The starting design is an antibody Fv set against a largely helical face of a histone acetyltransferase from Hibiscus trionum. Its heavy chain covers a hydrophobic patch, while acidic side chains from both chains meet the surrounding positive charges.

Target sequence: MMKKLSKVLEVLLHSARCRSRCSDPHCHLMKKLFSHSKACTVRSSGGCRHCKKAWLILIMHARNCKESDCVVPRCRDLKQHAKSLAQKPAVV

Starting design: VH: QVQLKQSDAELVKPGASVKISCKASGYTYFLDDDHWVKQKPEQGLDWIGYIDEILLDIKYNEKFKDKVTLTADKSSSTASMHLNSLTSEDSAVYFCKRDDVFDGYWGQGTTLTVSS VL: DILMTQSHKFMSTSVGDRVSITCKASQDVFEPLAWYQQKPGRSPKVLIYSADIRFTGVPDRFTGSGSGTDFTLTISNVQSEDLTDYFCQQDNSDPLTFGVGTKLELK

The predicted pose of the binder on its target:
Amino acid sequence: MMKKLSKVLEVLLHSARCRSRCSDPHCHLMKKLFSHSKACTVRSSGGCRHCKKAWLILIMHARNCKESDCVVPRCRDLKQHAKSLAQKPAVV
Amino acid sequence: QVQLKQSDAELVKPGASVKISCKASGYTYFLDDDHWVKQKPEQGLDWIGYIDEILLDIKYNEKFKDKVTLTADKSSSTASMHLNSLTSEDSAVYFCKRDDVFDGYWGQGTTLTVSS
Amino acid sequence: DILMTQSHKFMSTSVGDRVSITCKASQDVFEPLAWYQQKPGRSPKVLIYSADIRFTGVPDRFTGSGSGTDFTLTISNVQSEDLTDYFCQQDNSDPLTFGVGTKLELK
């Protein structure tokens, strides 16, 4: 779990800083995952597994992120609610 | 390096039940979905359902919801599919497929033959 | 259920050619579209995720494109080992559905 989690969070951080086309396919997949979650229409009919993954990744990042000006989407918002975020992991 | 090992082929009689297992090696679970897929000879693939390893949410294809029960055991890295009330229509190769954010892996398949 | 249509069940090609396999969804599936390769008696192998992202270790000659309802798998410089079955899968809406496949054959 820790090794795979660390890799996923590293790719999240990289993708948030990456400005344009990147040769890393994991970076592309991460960007598509978050672009999907903003435009997803399946979410309203019982949840989208892609959107759930996106939110779980963000929550896991925000729990341990110490950057006050973090560029990861929604990280600053999630840190403001960090003390209670462990009780609400299913926000997608 | 990641491998999904499915249980051996089964030959069973109509009316019986069977459990097909899928054990992962070479990584630790995180954000994985365990999918099951049915393939009959000369036919396409039918998605059976999935189980979410983190939230333990289970989604079934409606056509299989009364036939199949999906479970997962994180401690053994094993997903399982239980098929009940077997008929000849259940004879097929069954695959487990494990998806995460970046990668997807298929098991080798388990052949189920239901014969009287 | 979203019907995934591959218009050609069989396609003939020669080694070294460029071939394009199409997949059409009966409704918008946006980008969650995968392409798989399956050799006889084997399990499927992932080629492409999310319409256009190549899985690790897949040769550059395999390219995915499209979004929405129309998707294409293009194989440039076809090799003899590429003469097998290809199928798409939409991963946008439950139930997840597959195309019936396209078999590449030697011309």

All structures and binding changes here are computational predictions, unconfirmed by experiment. Numbering runs sequentially along each chain, not by an antibody scheme. Binder residues are marked heavy or light, and unmarked ones are the target's. Each design is compared with the parent sequence, the best so far, and its swaps carry forward only if it improves on it.

## Design 1

How do heavy His35Gln, heavy Val101Gln and light Ile53Trp affect binding strength? Heavy His35 hydrogen-bonds to Arg49, heavy Val101 makes only glancing contacts, and light Ile53 rests on Pro25, His28, Leu29 and Lys32.

Result: Predicted strength decreases. The pose shifts, and although heavy Gln101 hydrogen-bonds to His50 and Lys53, the Arg49 bond goes. Light Trp53 keeps only His28, perhaps being too bulky here.

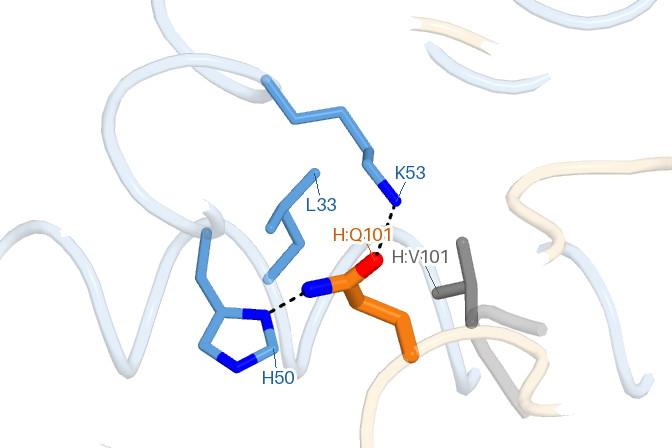
Heavy Val101Gln near Leu33, His50 and Lys53, with the old side chain gray, the new orange and target residues blue. Dashes in these pictures mark polar contacts in a single prediction; only those that persist from model to model count as bonds in the text.

## Design 2

Weaker or stronger: the binder with heavy Thr28Asp, Asp33Glu and Asp52Phe? Heavy Thr28 grazes Lys4, heavy Asp33 forms salt bridges with Arg49 and Lys53, and heavy Asp52 has no steady partner.

Result: Stronger in the prediction, making this the parent sequence. Heavy Asp28 hydrogen-bonds to the Met1 and Lys4 backbone, heavy Glu33 keeps both bridges, and heavy Phe52 lies against Lys53 and Leu56. These additions probably outweigh heavy Asp99's lost bridge to Arg49.

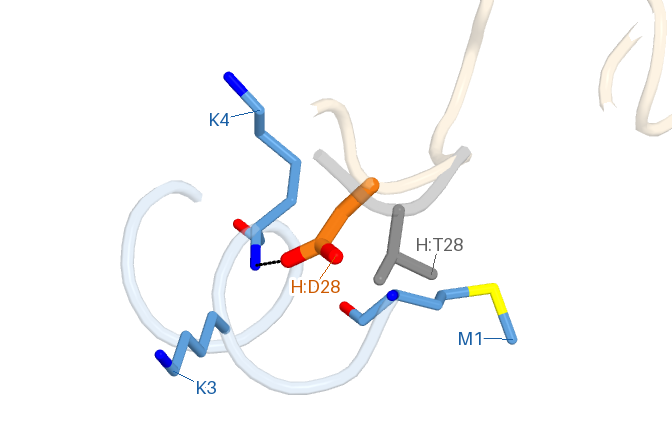
Heavy Thr28Asp beside Met1, Lys3 and Lys4.

## Design 3

Is the variant with heavy Tyr50Trp, heavy Phe102Leu and light Arg54Tyr a stronger binder? Heavy Tyr50 leans on Arg49, heavy Phe102 covers Val8, Val11, His26, Leu29 and Met30, and light Arg54 brushes Pro25.

Result: No, it is predicted to be weaker. Heavy Trp50 and light Tyr54 keep the old contacts. Heavy Leu102 gains Lys7 but loses Leu29 and Met30, suggesting that it fills this hydrophobic site less well.

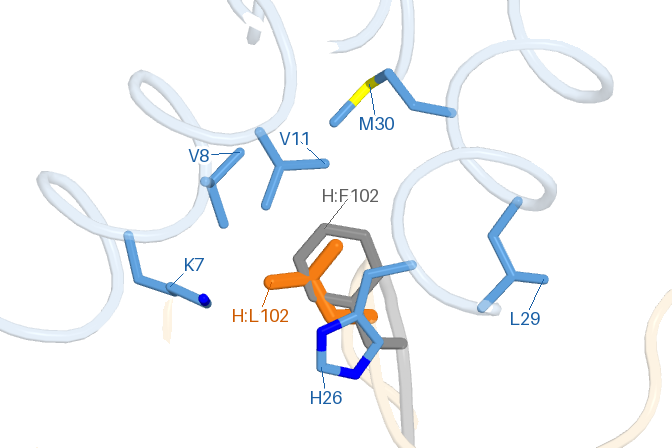
Heavy Phe102Leu among Val8, Val11, His26, Leu29 and Met30.

## Design 4

How do heavy Asp100Leu, light Asp91Arg and light Leu96Phe alter recognition of the target? Heavy Asp100 pairs with Lys4. Light Asp91 pairs with Arg49 and makes a backbone hydrogen bond with His50, while light Leu96 skims Arg49.

Result: Predicted recognition worsens greatly. The pose moves and both salt bridges vanish. Light Phe96 meets Arg49, but light Arg91 puts a positive charge beside it, probably causing repulsion.

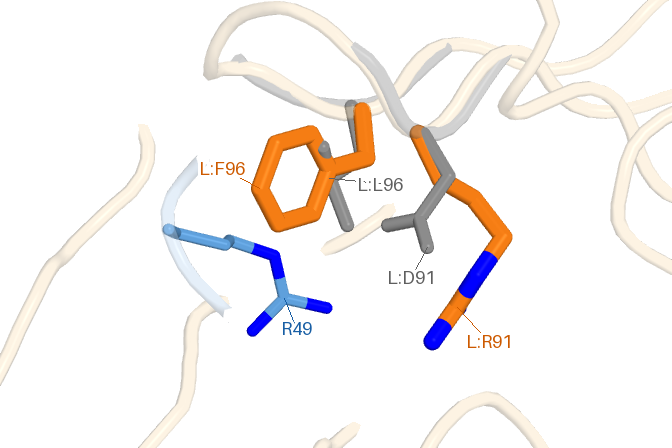
Light Asp91Arg and Leu96Phe near Arg49.

## Design 5

What is the effect of heavy Phe30Glu, heavy Leu31Lys and light Asp91Ile? Heavy Phe30 contacts Lys4, Leu5, Val8 and Met60, heavy Leu31 contacts Lys53, Leu56 and Ile57, and light Asp91 holds Arg49 and His50.

Result: Negative, by a large predicted margin. No reliable pose emerges. Plausibly, the charges suit the hydrophobic patch poorly, and isoleucine cannot pair with Arg49.

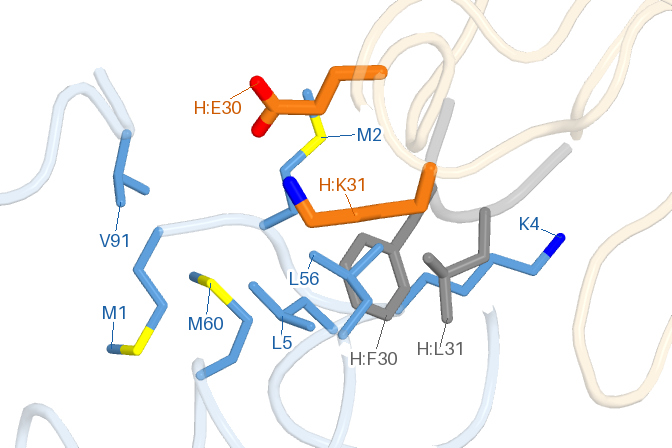
Heavy Leu31Lys and Phe30Glu with Met1, Leu5, Leu56 and Met60.

## Design 6

What do heavy Val101Leu, light Phe30Glu and light Asn92Leu do to binding strength? Heavy Val101 sits against Lys53 and Ile57, light Phe30 against Ala39, and light Asn92 just reaches His36.

Result: Predicted strength increases, and this becomes the parent sequence. Heavy Leu101 reaches Met30, light Glu30 hydrogen-bonds to His36, and light Leu92 grazes His36, Val42 and His50. The longer aliphatic side chain and the new hydrogen bond may both help.

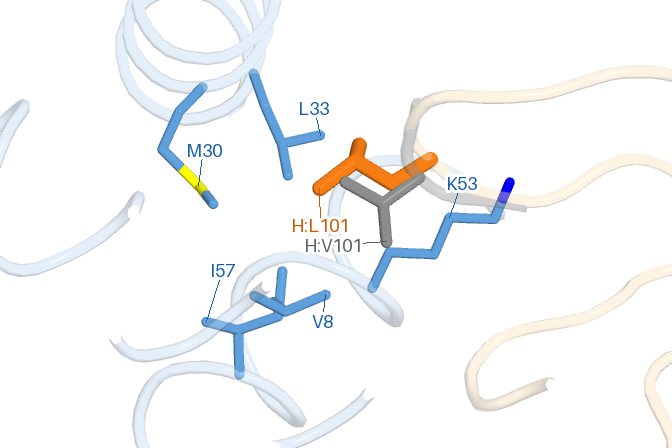
Heavy Val101Leu among Met30, Lys53 and Ile57.

## Design 7

Weaker or stronger with heavy Phe30Ala, Tyr50Phe, Asp57Tyr and Leu101Arg? In that order, the old residues touch the patch around Val8, lean on Arg49, pair with Lys52 and contact Met30.

Result: Much weaker in the prediction, with no trustworthy pose. Losing a large hydrophobic side chain and an acid, while adding arginine near a basic surface, could all contribute.

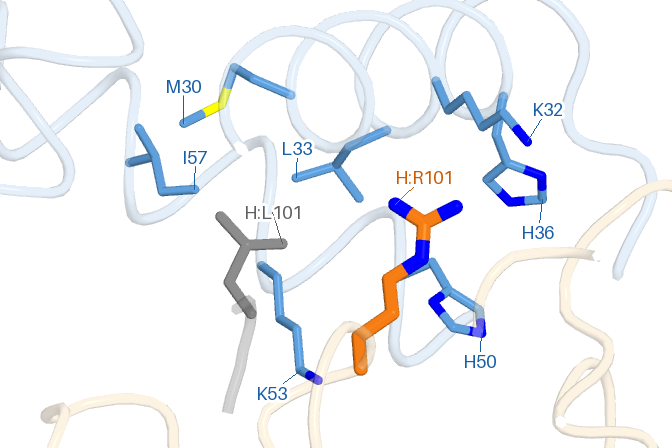
Heavy Leu101Arg, overlaid on the parent pose, near Met30, Leu33 and Lys53.

## Design 8

Do heavy Leu31Pro, Glu33Trp and Ile54Lys, with light Asp91Pro, give a stronger binder? Heavy Leu31 covers Lys53, Leu56 and Ile57, and heavy Ile54 brushes Leu56. Heavy Glu33 bridges to Arg49 and Lys53, and light Asp91 to Arg49.

Result: No, predicted binding is far weaker. Heavy Pro31 touches only Met60, and heavy Lys54 nothing steadily. Heavy Trp33 lies along Arg49, Lys52 and Lys53, and light Pro91 keeps its backbone bonds, but neither supplies the charge Arg49 seems to need.

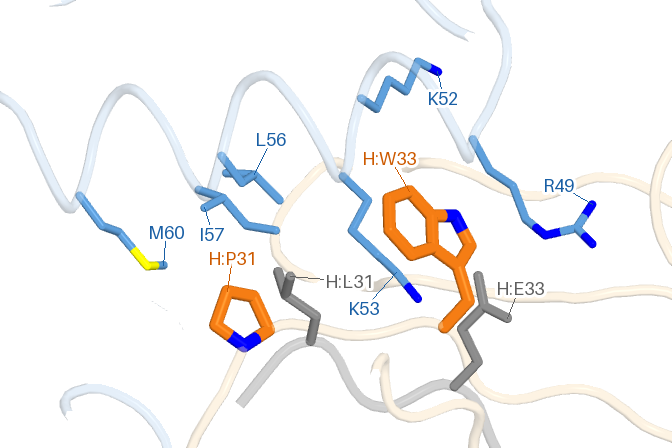
Heavy Glu33Trp and Leu31Pro with Arg49, Lys53, Leu56 and Met60.

## Design 9

How does recognition change with heavy Leu31Arg, Tyr50Thr and Phe102Gly? The old residues rest, respectively, on the Leu56 region, on Arg49, and on Val8, Val11, His26 and Leu29.

Result: Modelled recognition worsens sharply. The binder shifts, heavy Thr50 and Gly102 find no steady partners, and heavy Arg31 makes only faint contacts. Too little hydrophobic bulk probably remains to hold the pose.

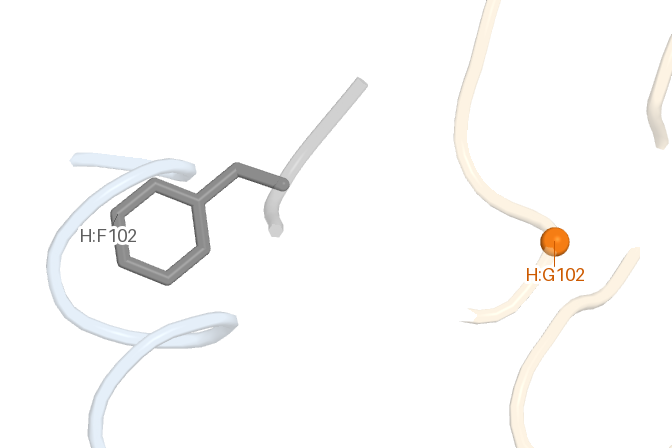
Heavy Phe102Gly, with no target residue close enough to draw.

## Design 10

What is the effect of heavy Tyr50Gly, heavy Leu101Phe and light Asp52Tyr? Heavy Tyr50 touches Arg49, heavy Leu101 touches Met30, and light Asp52 pairs with Lys32.

Result: Negative, as predicted. Heavy Phe101 spreads across Leu29, Met30 and Leu33, but heavy Gly50 loses Arg49 and light Tyr52 merely grazes His28. Light Ser50 also releases Lys32, so the polar losses may outweigh the added packing.

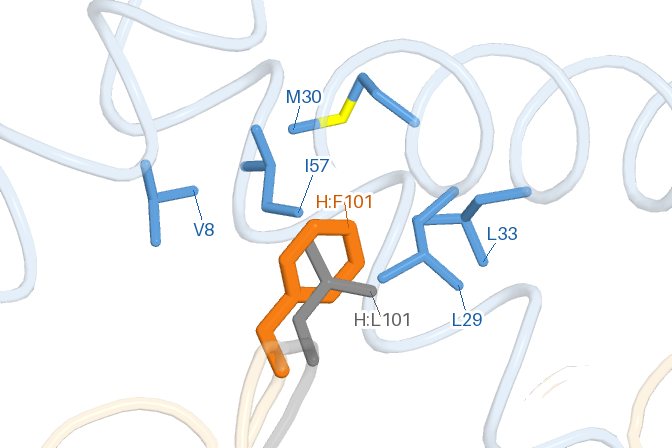
Heavy Leu101Phe among Leu29, Met30 and Leu33.

## Design 11

How do light Ser50Glu, Leu92Met and Leu96Trp affect binding strength? Light Ser50 has a backbone hydrogen bond with Lys32, light Leu92 brushes His36, Val42 and His50, and light Leu96 brushes Arg49.

Result: Predicted strength falls steeply. Light Met92 settles on His36, and light Trp96 still only skims Arg49. Light Glu50 presses on Leu29 and Lys32 without forming a salt bridge, perhaps crowding out light Asp52 and Ile53, which both lose Lys32.

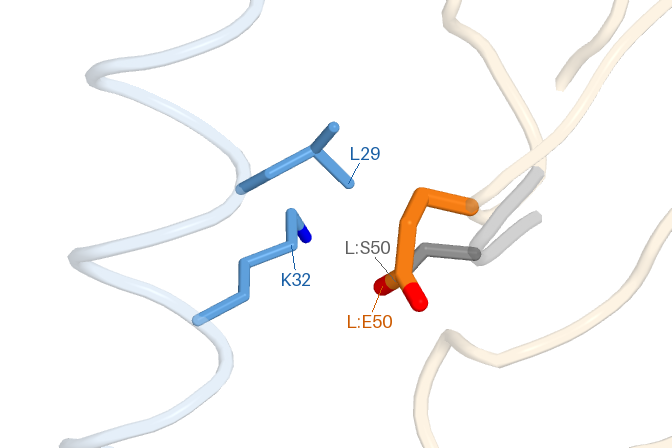
Light Ser50Glu beside Leu29 and Lys32.

## Design 12

Weaker or stronger with heavy Asp28Leu, Tyr29Phe, Leu55Tyr and Leu101His? Heavy Asp28 hydrogen-bonds to the backbone of Met1, Lys3 and Lys4, and heavy Tyr29 grazes that region. Heavy Leu55 contacts Lys52 and Leu56, and heavy Leu101 contacts Met30.

Result: Predicted to be weaker. Heavy Phe29 gains Lys4, heavy Tyr55 bonds to the Lys52 backbone, and heavy His101 meets Leu29, Leu33 and Lys53. However, leucine cannot replace heavy Asp28's hydrogen bonds, and heavy Phe30 slips off Lys4 and Val8, both likely costs.

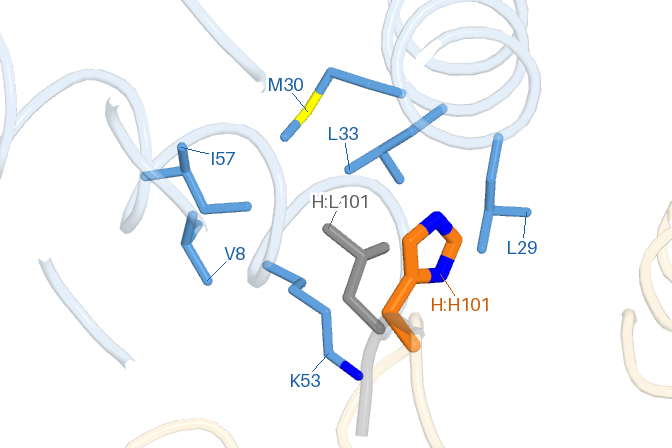
Heavy Leu101His among Leu29, Met30, Leu33 and Lys53.

## Design 13

Is the variant with heavy Tyr50Asp, light Ile53Val and light Leu96Pro stronger? Heavy Tyr50 rests on Arg49, light Leu96 grazes it, and light Ile53 spans Pro25, His28, Leu29 and Lys32.

Result: No, it is predicted to bind about as well, and the parent sequence stays. Heavy Asp50 gains a bridge to Arg49 as light Asp91 loses one, apparently an even trade. Light Val53 gives up only Lys32, and light Pro96 changes little.

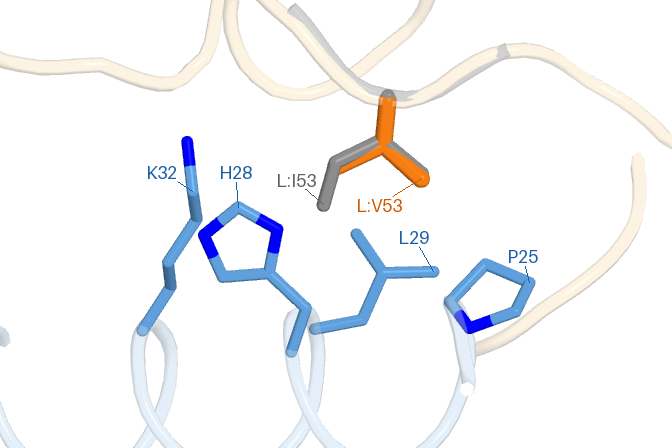
Light Ile53Val with Pro25, His28, Leu29 and Lys32.

## Design 14

How do heavy Asp34Ala and Asp57Glu, with light Val29Ile and Phe55Tyr, alter recognition? Only heavy Asp57 has a steady target contact, a salt bridge to Lys52.

Result: Predicted recognition improves, giving a new parent sequence. Heavy Glu57 keeps the bridge, and the other three stay off the target. Heavy Asp100 adds a backbone hydrogen bond with Lys4, and heavy Leu101 moves from Met30 to Ile57. The contacts do not clearly explain the gain.

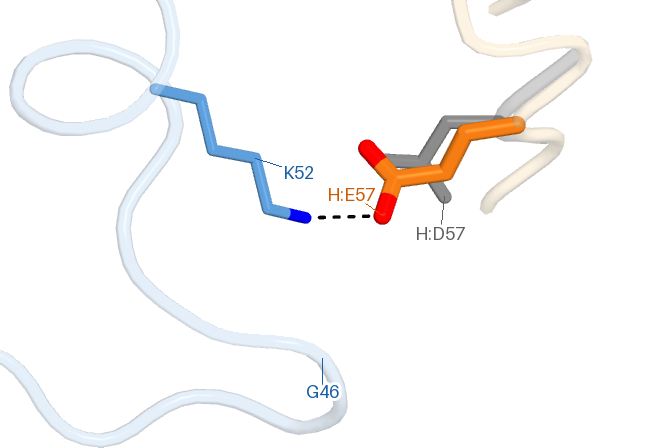
Heavy Asp57Glu near Gly46 and Lys52.

## Design 15

What is the effect of heavy Leu55Arg, Asp100Pro and Phe102Leu? Heavy Leu55 lies on Lys52 and Leu56, heavy Asp100 grips Lys4, and heavy Phe102 covers Val8, Val11, His26 and Leu29.

Result: Strongly negative in the prediction. Heavy Arg55 and Pro100 have no lasting contacts, and heavy Leu102 only brushes His26, Leu29 and Met30. Loosening three sites together probably accounts for the drop.

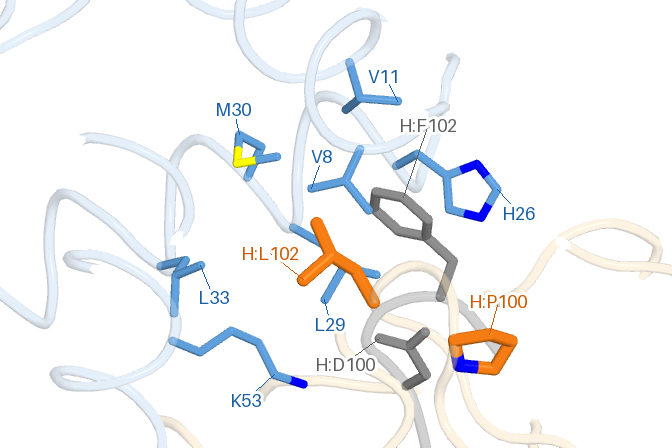
Heavy Phe102Leu and Asp100Pro with Val8, Val11, His26 and Leu29.

## Design 16

What do heavy Tyr29Phe, heavy Glu57Ile and light Ser50Thr do to binding strength? Heavy Tyr29 grazes Met1 and Lys4, heavy Glu57 pairs with Lys52, and light Ser50 has its backbone bond with Lys32.

Result: Predicted strength decreases, and the pose is different. Heavy Ile57 just reaches Leu56, while the other two lose contact. Releasing both lysines is a plausible cause.

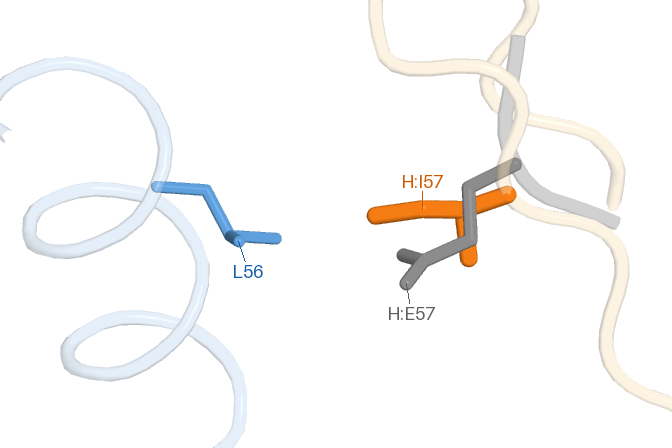
Heavy Glu57Ile near Leu56.

## What the target wants

Design 14 is the best overall, carrying the swaps of designs 2 and 6 along with its own. Its modelled interface is confident, and it is predicted to bind far better than the start.

Final design: VH: QVQLKQSDAELVKPGASVKISCKASGYDYFLDEAHWVKQKPEQGLDWIGYIFEILLEIKYNEKFKDKVTLTADKSSSTASMHLNSLTSEDSAVYFCKRDDLFDGYWGQGTTLTVSS VL: DILMTQSHKFMSTSVGDRVSITCKASQDIEEPLAWYQQKPGRSPKVLIYSADIRYTGVPDRFTGSGSGTDFTLTISNVQSEDLTDYFCQQDLSDPLTFGVGTKLELK

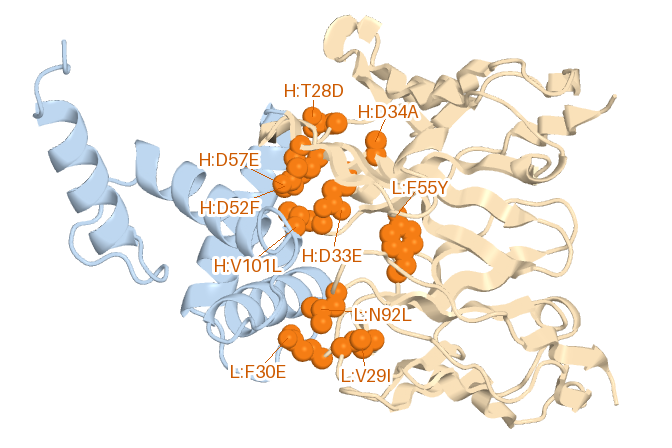
The final complex, with the target pale blue, the binder pale orange and changed side chains as orange spheres.

Because swaps always came in groups, preferences at single positions are inferences. The predictions favor a hydrophobic center: phenylalanine at heavy 30 and 102 around Val8, leucine at heavy 31 and 101 against Ile57, and heavy Phe52 and Leu55 on Leu56. Light 53 suits a branched aliphatic side chain over Pro25 and Leu29.

Around that center, they favor acids: heavy Glu33 and light Asp91 for Arg49, heavy Glu57 for Lys52, heavy Asp100 for Lys4 and light Asp52 for Lys32. Heavy Asp28 adds hydrogen bonds at the start of the target chain, and light Glu30 adds one to His36. Heavy 50 appears to accept tyrosine or aspartate beside Arg49.

They argue against shrinking the phenylalanines, charging the hydrophobic center, replacing paired acids with nonpolar residues, enlarging light Ser50 and placing a positive charge next to Arg49.